# A nanobody against a DUF5611 protein, one substitution at a time

The starting design was a 119-residue nanobody modelled against a mostly helical surface of a DUF5611 domain-containing protein from Methanomicrobiaceae.

Target sequence, possibly one domain of the protein: MQEYSIKRGFKDGLEERMKDGLEKYFDAVGTEKDGHYEIEFGSFSCLEAWINEKGSLLCVDTHSRSDLYDSFSEDEADKIVLDTNRRFRDYLEYVTGYNTKERKKKATEAVKNK

Starting nanobody: EVQLVESGGGVVQPGGSLRLSCAASGFPFILPFMYWYRQAAGIERELIASIYLHGRIKYVDSVKGRFTISRDNSENTMYLQMNSLRAEDTGLYYCATSMFIFDEGPLVWGQGTLVTVSS

In silico complex, binder last:
């Protein structure tokens, strides 16, 4: 499970973006349970997304397909992994407002503070 | 939360073999890039092998033909098969990766596993 900080100015509409982003970036209507949304796409057998109780973090839990390299050639499976990872990066930016450079900076700062 | 754990180091005679493992946990996706580094006493860490997904493997010349990198298809686990070991291969062996798909910037490191080749 991973927790992602939300950029200032992106907390309004956070749950809506979390939900809408799953369809936008993974072409999937999420199944909902208790505010958690689950999809299956590409190399994810499951991507579960929700907003924490405080309404301040995007929470994500994922599982990878165990059959990907059995179902596809190595080249095709690698392309599926990269495509899925790219969509996940874009999803995180859409929901949180932070791009990859900004997330790297925040992760570095979090390590320093611990 | 994210963690890399190396294992399989030990003491071996020249010409011997060892198999190292690196288990990555807490990462939310299949890691595209995984690396093996080594560090001999008094020397900077050096990259010795890299694997990009399953199809793109690189080695430094000093280990080429003797070491083989591989990874598990369904897990973020990487291996280094080391054959024909030499005294110069002695050192701490680290696995490393990036959490960021297209950036080779800051790496996450394991704690290392010691390989000693004694004659």
């Amino acid at each position: 499970m991973q927790e992602y900080s939300i950029k200032r100015g992106f907390k309004d509409g956070l749950e809506e973006r979390m939900k809408d982003g799953l369809e936008k970036y993974f072409d999937a209507v999420g199944t909902e349970k208790d505010g958690h949304y689950e999809i299956e796409f590409g190399s994810f057998s499951c991507l579960e997304a929700w907003i924490n109780e405080k309404g301040s973090l995007l929470c994500v839990d994922t599982h990878s397909r165990s059959d990907l390299y059995d179902s596809f050639s190595e080249d095709e499976a690698d392309k599926i992994v990269l495509d899925t990872n790219r969509r996940f990066r874009d999803y995180l930016e859409y929901v949180t407002g932070y791009n990859t450079k900004e997330r790297k900076k925040k992760a570095t700062e979090a390590v320093k503070n611990k | 939360e994210v963690q890399l754990v190396e294992s399989g180091g030990g003491v071996v005679q020249p010409g011997g073999s060892l198999r190292l493992s690196c288990a990555a946990s807490g990462f939310p996706f299949i890691l595209p890039f995984m690396y093996w580094y080594r560090q001999a006493a008094g020397i900077e860490r050096e990259l010795i092998a890299s694997i990009y997904l399953h199809g793109r493997i690189k080695y430094v010349d000093s280990v080429k033909g003797r070491f083989t990198i591989s990874r598990d298809n369904s897990e973020n686990t990487m291996y280094l098969q080391m054959n024909s070991l030499r005294a110069e291969d002695t050192g701490l062996y680290y696995c490393a990766t990036s959490m960021f798909i297209f950036d080779e910037g800051p790496l996450v490191w394991g704690q290392g596993t010691l390989v000693t080749v004694s004659s």

Residues are numbered sequentially along each chain, not by an antibody scheme. All three binding loops reached the target. In CDR1, Pro28, Phe29 and Ile30 covered a patch including target Gln2, Val81, Asn85 and Phe88. CDR2 set Leu53 against target Asp78, Val81 and Leu82, while CDR3 reached target Arg89, Arg103 and Lys104.

Every structure and outcome here was computed by a predictive model, not measured in an assay.

## Round 1: p.Pro32Gln

Glutamine replaced Pro32 in CDR1, which only grazed target Asn85. The variant underperformed the starting design by a wide margin in silico and was dropped. It had no reliable pose, so contacts could not explain the loss, but proline's rigid ring may have helped shape the loop.

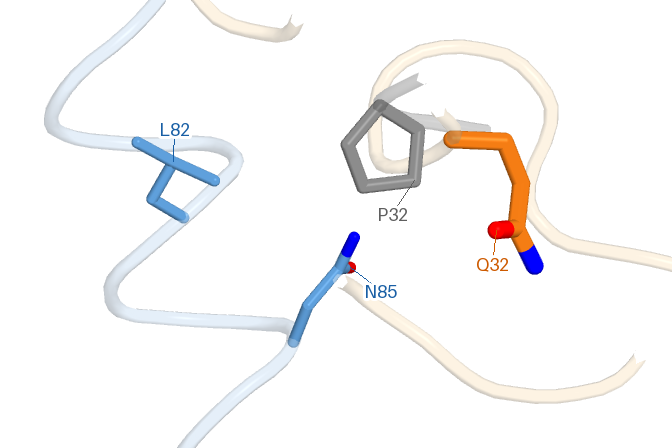
The p.Pro32Gln variant laid onto the earlier pose, with the old side chain gray, the new one orange, and target Leu82 and Asn85 blue. In every panel, a dashed line is a polar contact in that particular model; the text goes by what most predictions agree on, which may be fewer bonds.

## Round 2: p.Leu53Trp

Leu53 in CDR2, resting on target Asp78, Val81 and Leu82, became tryptophan. The starting design far outperformed this variant and was retained. The model could not place the altered nanobody with confidence, perhaps because the indole ring was too bulky to sit against the helix.

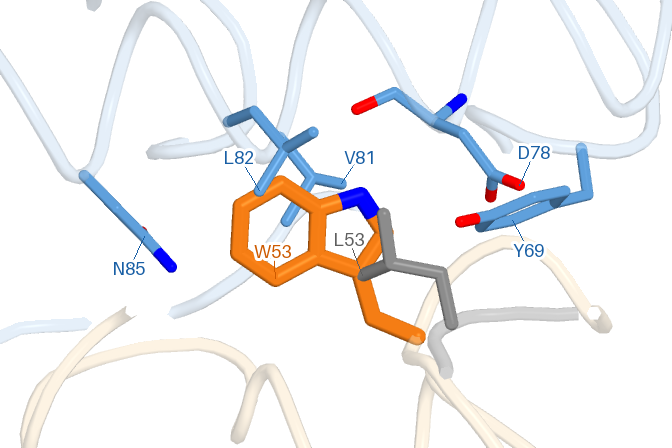
The p.Leu53Trp variant overlaid on the earlier pose, beside target Tyr69, Asp78, Val81, Leu82 and Asn85.

## Round 3: p.Ile101Thr and p.Phe102Glu

Two CDR3 neighbours changed together: Ile101, which lay against target Asn85, became threonine, and Phe102, which leaned on target Arg89, became glutamate. The pair outperformed the start in silico and gave the best design so far.

The new contacts were faint, with Thr101 brushing target Thr100 and Glu102 brushing target Leu82. An acid may have suited the surroundings of target Arg89, but neither substitution could be credited alone.

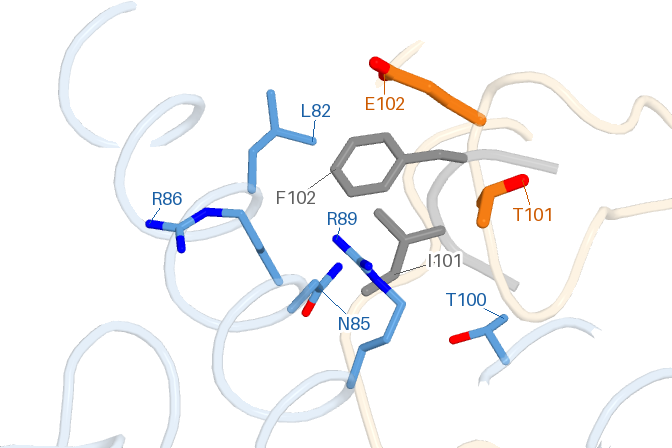
Substitutions p.Ile101Thr and p.Phe102Glu with target Leu82, Asn85, Arg86, Arg89 and Thr100.

## Round 4: p.Leu53Asn

Binder Leu53, now touching target Asp78 and Leu82, was exchanged for asparagine. This heavily underperformed the best design so far, and leucine stayed. No dependable pose emerged. Asparagine is close to leucine in size but polar, which suggested that the position needed a hydrophobic side chain.

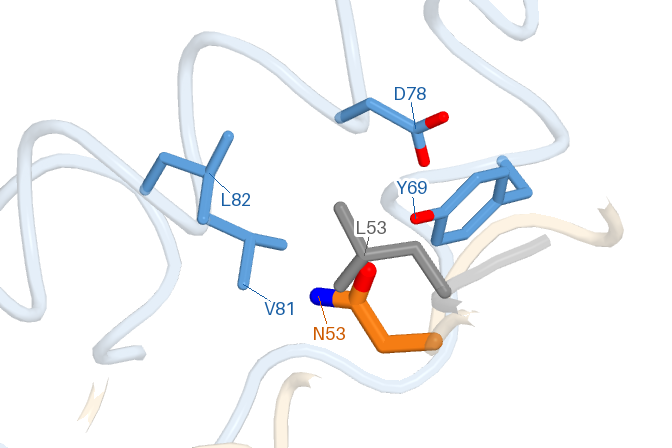
The p.Leu53Asn variant laid onto the earlier pose, near target Tyr69, Asp78, Val81 and Leu82.

## Round 5: p.Gly55Arg

Arginine took the place of Gly55, a CDR2 residue with no consistent target contact. In silico, the variant outperformed the best design so far and replaced it.

Arg55 formed salt bridges with target Asp75 and Asp78 and also lay against the latter. Its long, positively charged side chain probably helped by reaching an acidic patch that glycine could not engage.

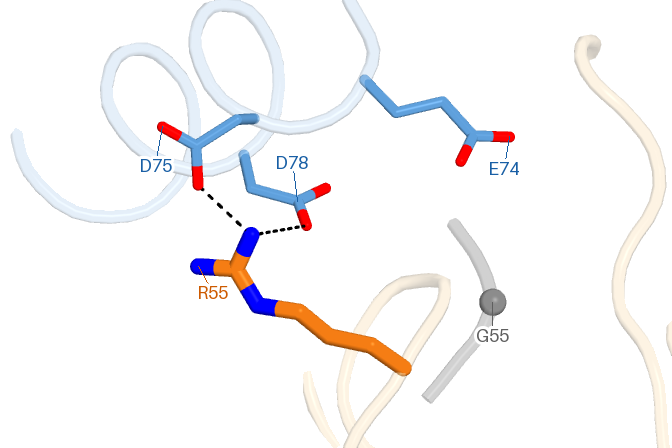
Substitution p.Gly55Arg with target Glu74, Asp75 and Asp78.

## Round 6: p.Tyr52Phe

Tyr52 in CDR2, in light contact with target Leu82, lost its hydroxyl to become phenylalanine. The computed result was about level, so tyrosine was kept. Phe52 settled against target Leu82, while binder Pro106 lost contact with target Val111. The gain and loss may have offset each other.

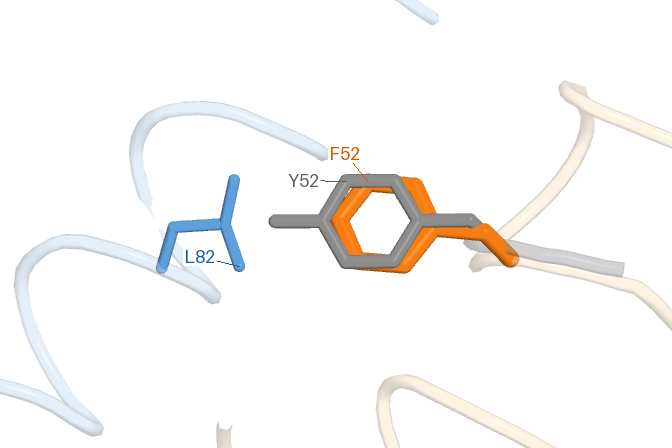
Substitution p.Tyr52Phe beside target Leu82.

## Round 7: p.Ile30Arg

Ile30 in CDR1 sat against target Ser64 and Val81, with a backbone hydrogen bond to target Asn85. Substituting arginine produced a variant that underperformed sharply in silico and was set aside.

Arg30 kept the hydrogen bond and the Val81 contact but traded target Ser64 for Tyr69, and binder Arg55 stopped resting on target Asp78. A long, charged side chain probably fitted this partly hydrophobic site less well than compact isoleucine.

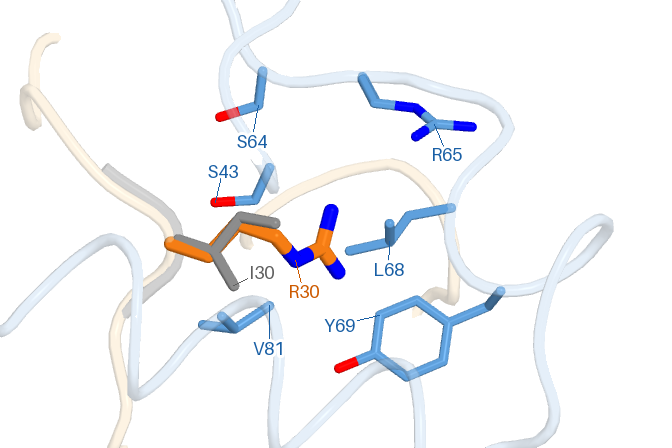
Substitution p.Ile30Arg among target Ser43, Ser64, Arg65, Leu68, Tyr69 and Val81.

## Round 8: p.Pro28Thr and p.Phe100Pro

Threonine replaced Pro28 in CDR1, which touched target Gln2 and Phe88 and made a backbone hydrogen bond to target Thr62. In CDR3, proline replaced Phe100, which lay along target Arg103, Lys104 and Ala107.

The combination greatly underperformed the best design so far, and neither substitution was kept. The pose was uncertain. Removing one proline and adding another could have disturbed either loop, so the blame could not be assigned.

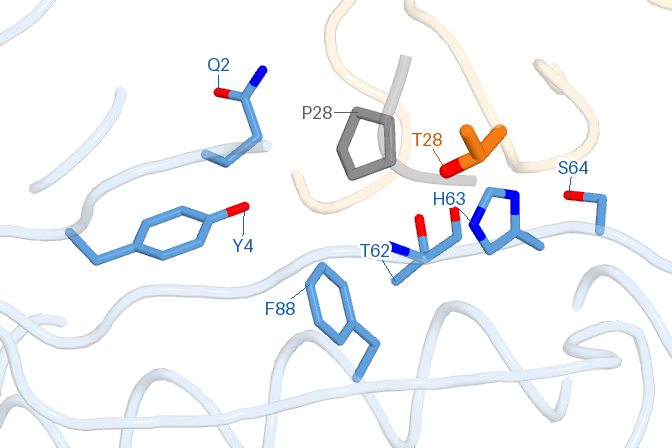
Substitution p.Pro28Thr overlaid on the earlier pose, with target Gln2, Tyr4, Thr62, His63, Ser64 and Phe88.

## Round 9: p.Phe29Val

Phe29 in CDR1, which contacted target Phe44, Asn85 and Phe88, was trimmed to valine. Performance in silico hardly moved, and phenylalanine remained. Valine reached the same three residues, although binder Pro106 lost contact with target Thr108 and Val111. A smaller hydrophobic group appeared to be enough here.

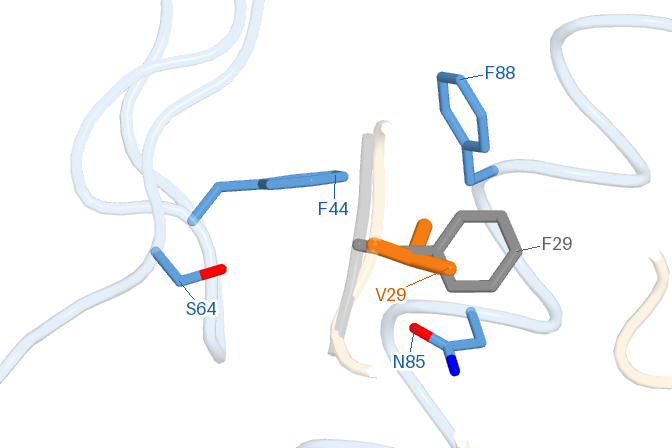
Substitution p.Phe29Val with target Phe44, Ser64, Asn85 and Phe88.

## Round 10: p.Ile30Phe

Binder Ile30, still against target Ser64 and Val81 and hydrogen-bonded to target Asn85, became phenylalanine. The best design so far outperformed it by a large margin and stood. No trustworthy pose was obtained. Taken with the arginine result, this suggested limited room, even for a hydrophobic replacement.

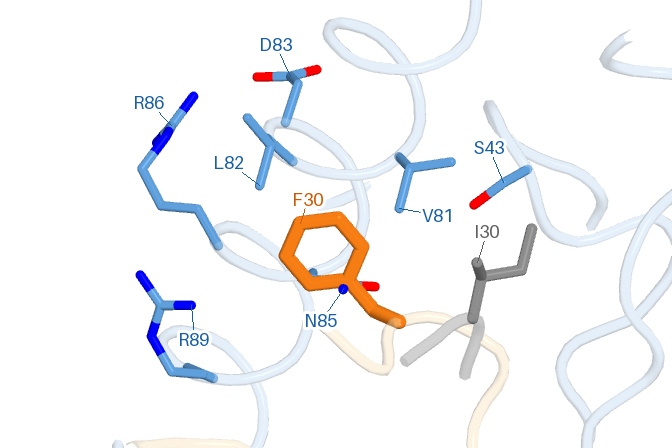
The p.Ile30Phe variant laid onto the earlier pose, with target Ser43, Val81, Leu82, Asp83, Asn85, Arg86 and Arg89.

## Round 11: p.Pro28Thr and p.His54Ser

Threonine again replaced binder Pro28, the partner of target Gln2, Thr62 and Phe88. Alongside it, serine replaced CDR2's His54, which touched target Tyr69 and Glu74. This pair underperformed severely in silico and was discarded.

Its placement on the target was unreliable. The substitution shared with round 8 cast suspicion on losing Pro28, but it was not tested alone, and shortening His54 could also have mattered.

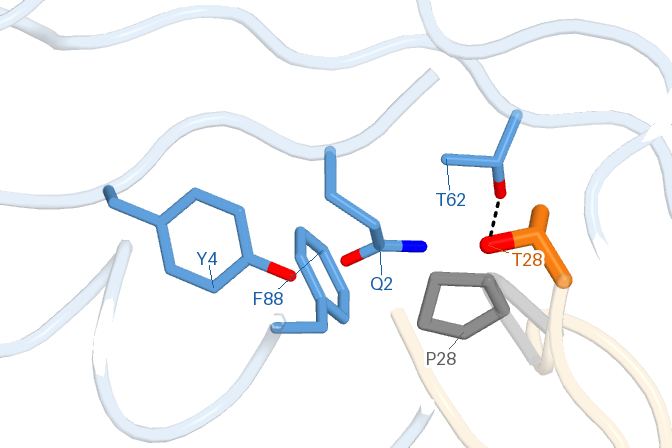
Substitution p.Pro28Thr with target Gln2, Tyr4, Thr62 and Phe88.

## Round 12: p.Arg55Lys

Binder Arg55, salt-bridged to target Asp75 and Asp78, was swapped for lysine. The two versions performed comparably in silico, and arginine stayed. Lys55 paired only with target Asp75, suggesting that a positive charge near this patch mattered more than the exact arrangement of bridges.

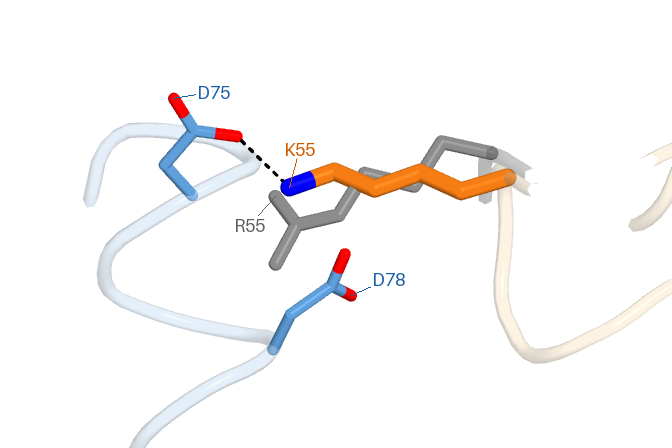
Substitution p.Arg55Lys beside target Asp75 and Asp78.

## Round 13: p.Leu107Asp

Leu107 in CDR3, which had no regular partner on the target, became aspartate. The substitution outperformed the best design so far and was carried forward.

Asp107 only skimmed target Lys104. Elsewhere, binder Pro32 gained contact with target Leu82, and binder Met99 made a backbone hydrogen bond to target Arg89. Packing was lost between binder Arg55 and target Asp78, and between binder Pro106 and target Ala107 and Thr108. Charge attraction or a shift in the loop may have helped, but the contacts gave no single explanation.

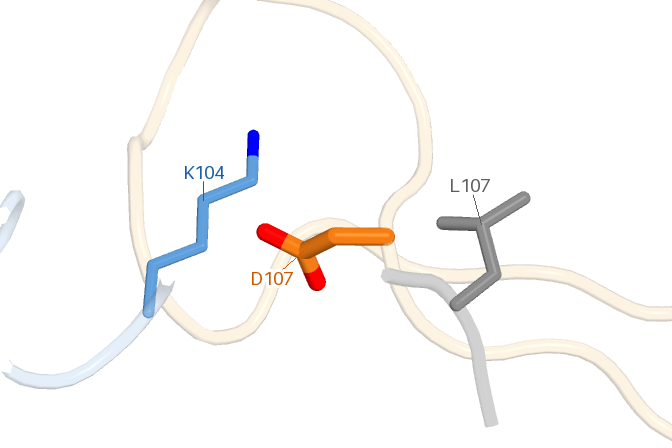
Substitution p.Leu107Asp near target Lys104.

## Round 14: p.Leu53Val

Valine was tried in place of binder Leu53, which contacted target Asp78, Val81 and Leu82. The variant roughly matched the best design so far and was not adopted.

Val53 kept target Asp78 and Leu82 but no longer reached Val81. Binder Arg55 came near the like-charged target Lys79, and binder Glu102 lost a salt bridge it had by then formed with target Arg89. Despite these shifts, valine's compact, hydrophobic character seemed sufficient.

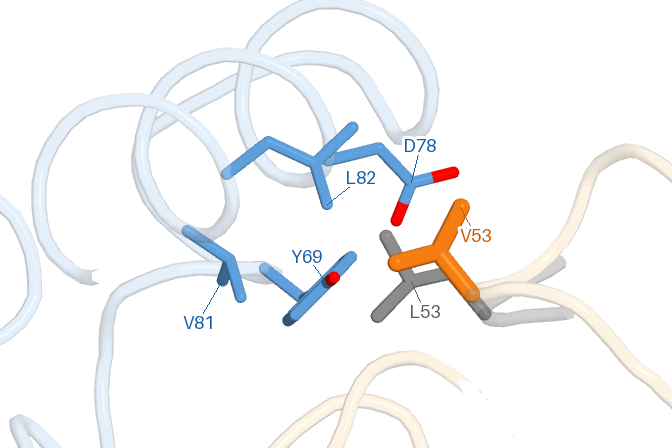
Substitution p.Leu53Val with target Tyr69, Asp78, Val81 and Leu82.

## Round 15: p.Leu53Tyr

The same leucine, on target Asp78, Val81 and Leu82, next became tyrosine. In silico it underperformed by a long way, leaving leucine in place. Tyr53 touched target Asp78 and Val81 but missed Leu82, and binder Arg55 lost its salt bridge to target Asp78. As with tryptophan, a large ring probably kept CDR2 from seating well.

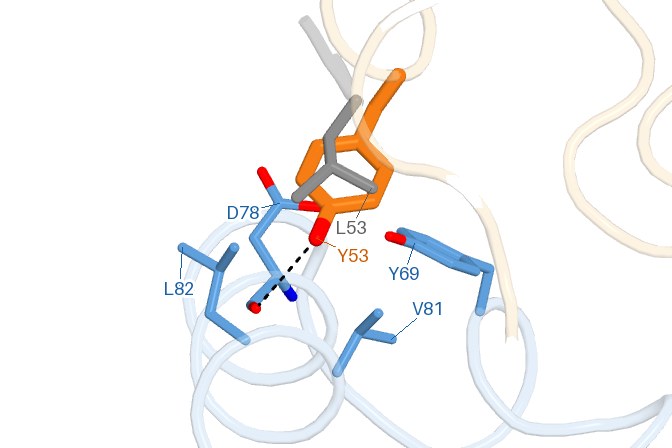
Substitution p.Leu53Tyr with target Tyr69, Asp78, Val81 and Leu82.

## Round 16: p.Phe100Tyr

Phe100 in CDR3, spanning target Thr100, Arg103, Lys104 and Ala107, gained a hydroxyl as tyrosine. The predicted outcome was essentially unchanged, so phenylalanine was retained.

The new ring kept all those partners except Ala107. Binder Tyr52 lost contact with target Leu82, and binder Met99 lost its hydrogen bond to target Arg89. Either ring apparently served against the long side chains of this basic patch.

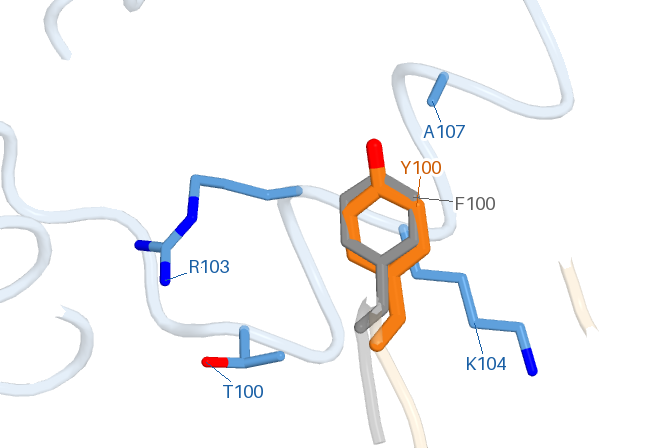
Substitution p.Phe100Tyr with target Thr100, Arg103, Lys104 and Ala107.

## Round 17: p.Thr101Ile

Thr101 in CDR3, by now without a persistent target contact, was returned to the starting isoleucine. This version outperformed the best design so far in silico and took over.

Ile101 nestled against target Asn85, Phe88 and Arg89 and made a backbone hydrogen bond to target Thr100. That probably outweighed losing the contact of framework Ser74 with target Ser66 and the bond from binder Met99 to target Arg89. The result hinted that Glu102 had driven the gain in round 3, though the design had since changed elsewhere.

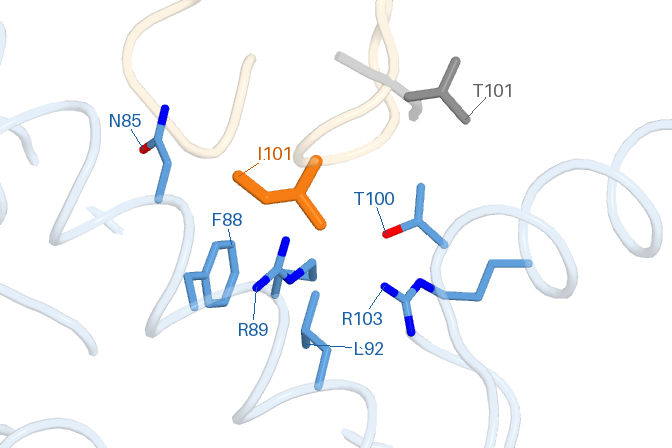
Substitution p.Thr101Ile, with the old binder laid onto the new pose, among target Asn85, Phe88, Arg89, Leu92, Thr100 and Arg103.

## Round 18: p.Gly105Val

Valine replaced Gly105 in CDR3, which just reached target Lys104. The comparison was a near tie, and glycine stayed. Val105 made a backbone hydrogen bond to that lysine and binder Asp107 gained a salt bridge to it, while binder Phe100 lost target Ala107. Added polar contacts did not translate into a better prediction.

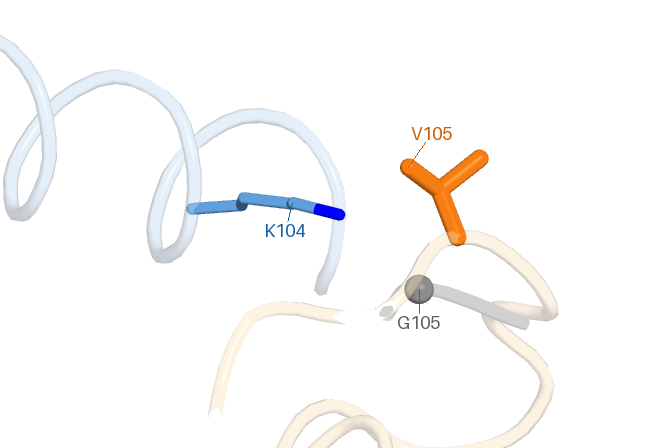
Substitution p.Gly105Val beside target Lys104.

## Round 19: p.Pro32Trp

Pro32 in CDR1, now resting on target Leu82, was changed to tryptophan. The variant strongly underperformed in silico and was not kept. As with glutamine, the model found no convincing pose. Both results fitted a need for proline's small size or its restraint on the backbone.

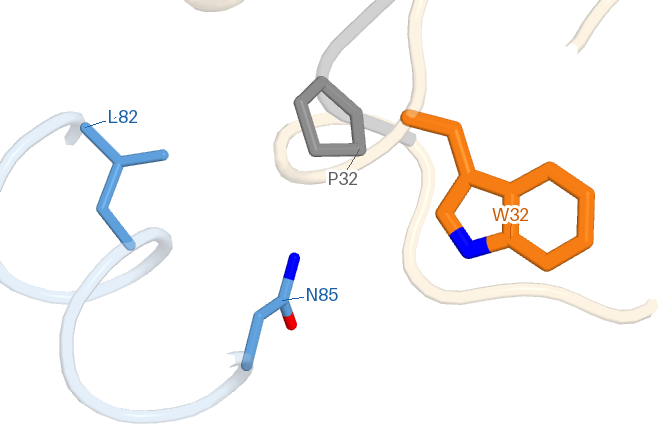
The p.Pro32Trp variant overlaid on the earlier pose, near target Leu82 and Asn85.

## The final design: p.Gly55Arg, p.Phe102Glu and p.Leu107Asp

The best design overall came from round 17. With three net substitutions, it far outperformed the start in silico and had a confidently predicted interface.

Final nanobody: EVQLVESGGGVVQPGGSLRLSCAASGFPFILPFMYWYRQAAGIERELIASIYLHRRIKYVDSVKGRFTISRDNSENTMYLQMNSLRAEDTGLYYCATSMFIEDEGPDVWGQGTLVTVSS

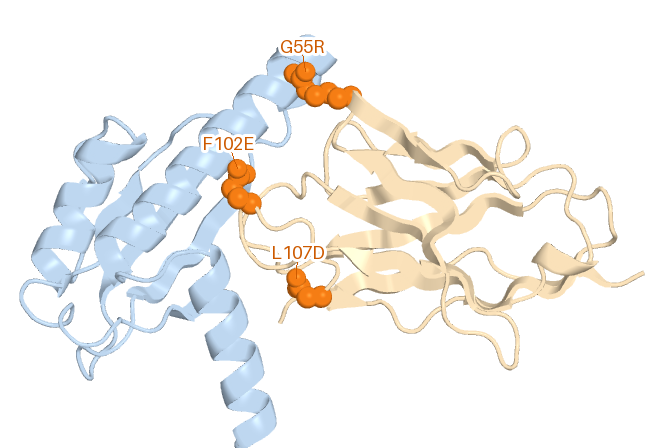
The whole final complex, with the target pale blue, the binder pale orange, and side chains that differ from the start as orange spheres.

## What this target wants from a binder

The predictions favored a hydrophobic centre over the target helix bearing Val81, Leu82, Asn85 and Phe88. Binder Phe29, Ile30, Leu53 and Ile101 carried that centre. Valine was tolerated at positions 29 and 53, and isoleucine outperformed threonine at 101.

Around it, they favored complementary charge. Arginine or lysine at binder position 55 suited the patch around target Asp75 and Asp78. In CDR3, Glu102 and Asp103 formed salt bridges with target Arg89 and Lys104, respectively, while binder Asp107 helped for less clear reasons. At binder position 100, phenylalanine and tyrosine served about equally against target Arg103 and Lys104.

The predictions disfavored large rings or polar asparagine at binder position 53, arginine or phenylalanine at 30, and glutamine or tryptophan in place of Pro32. They also leaned toward keeping binder Pro28, His54 and an aromatic ring at 100, although that evidence came only from paired substitutions.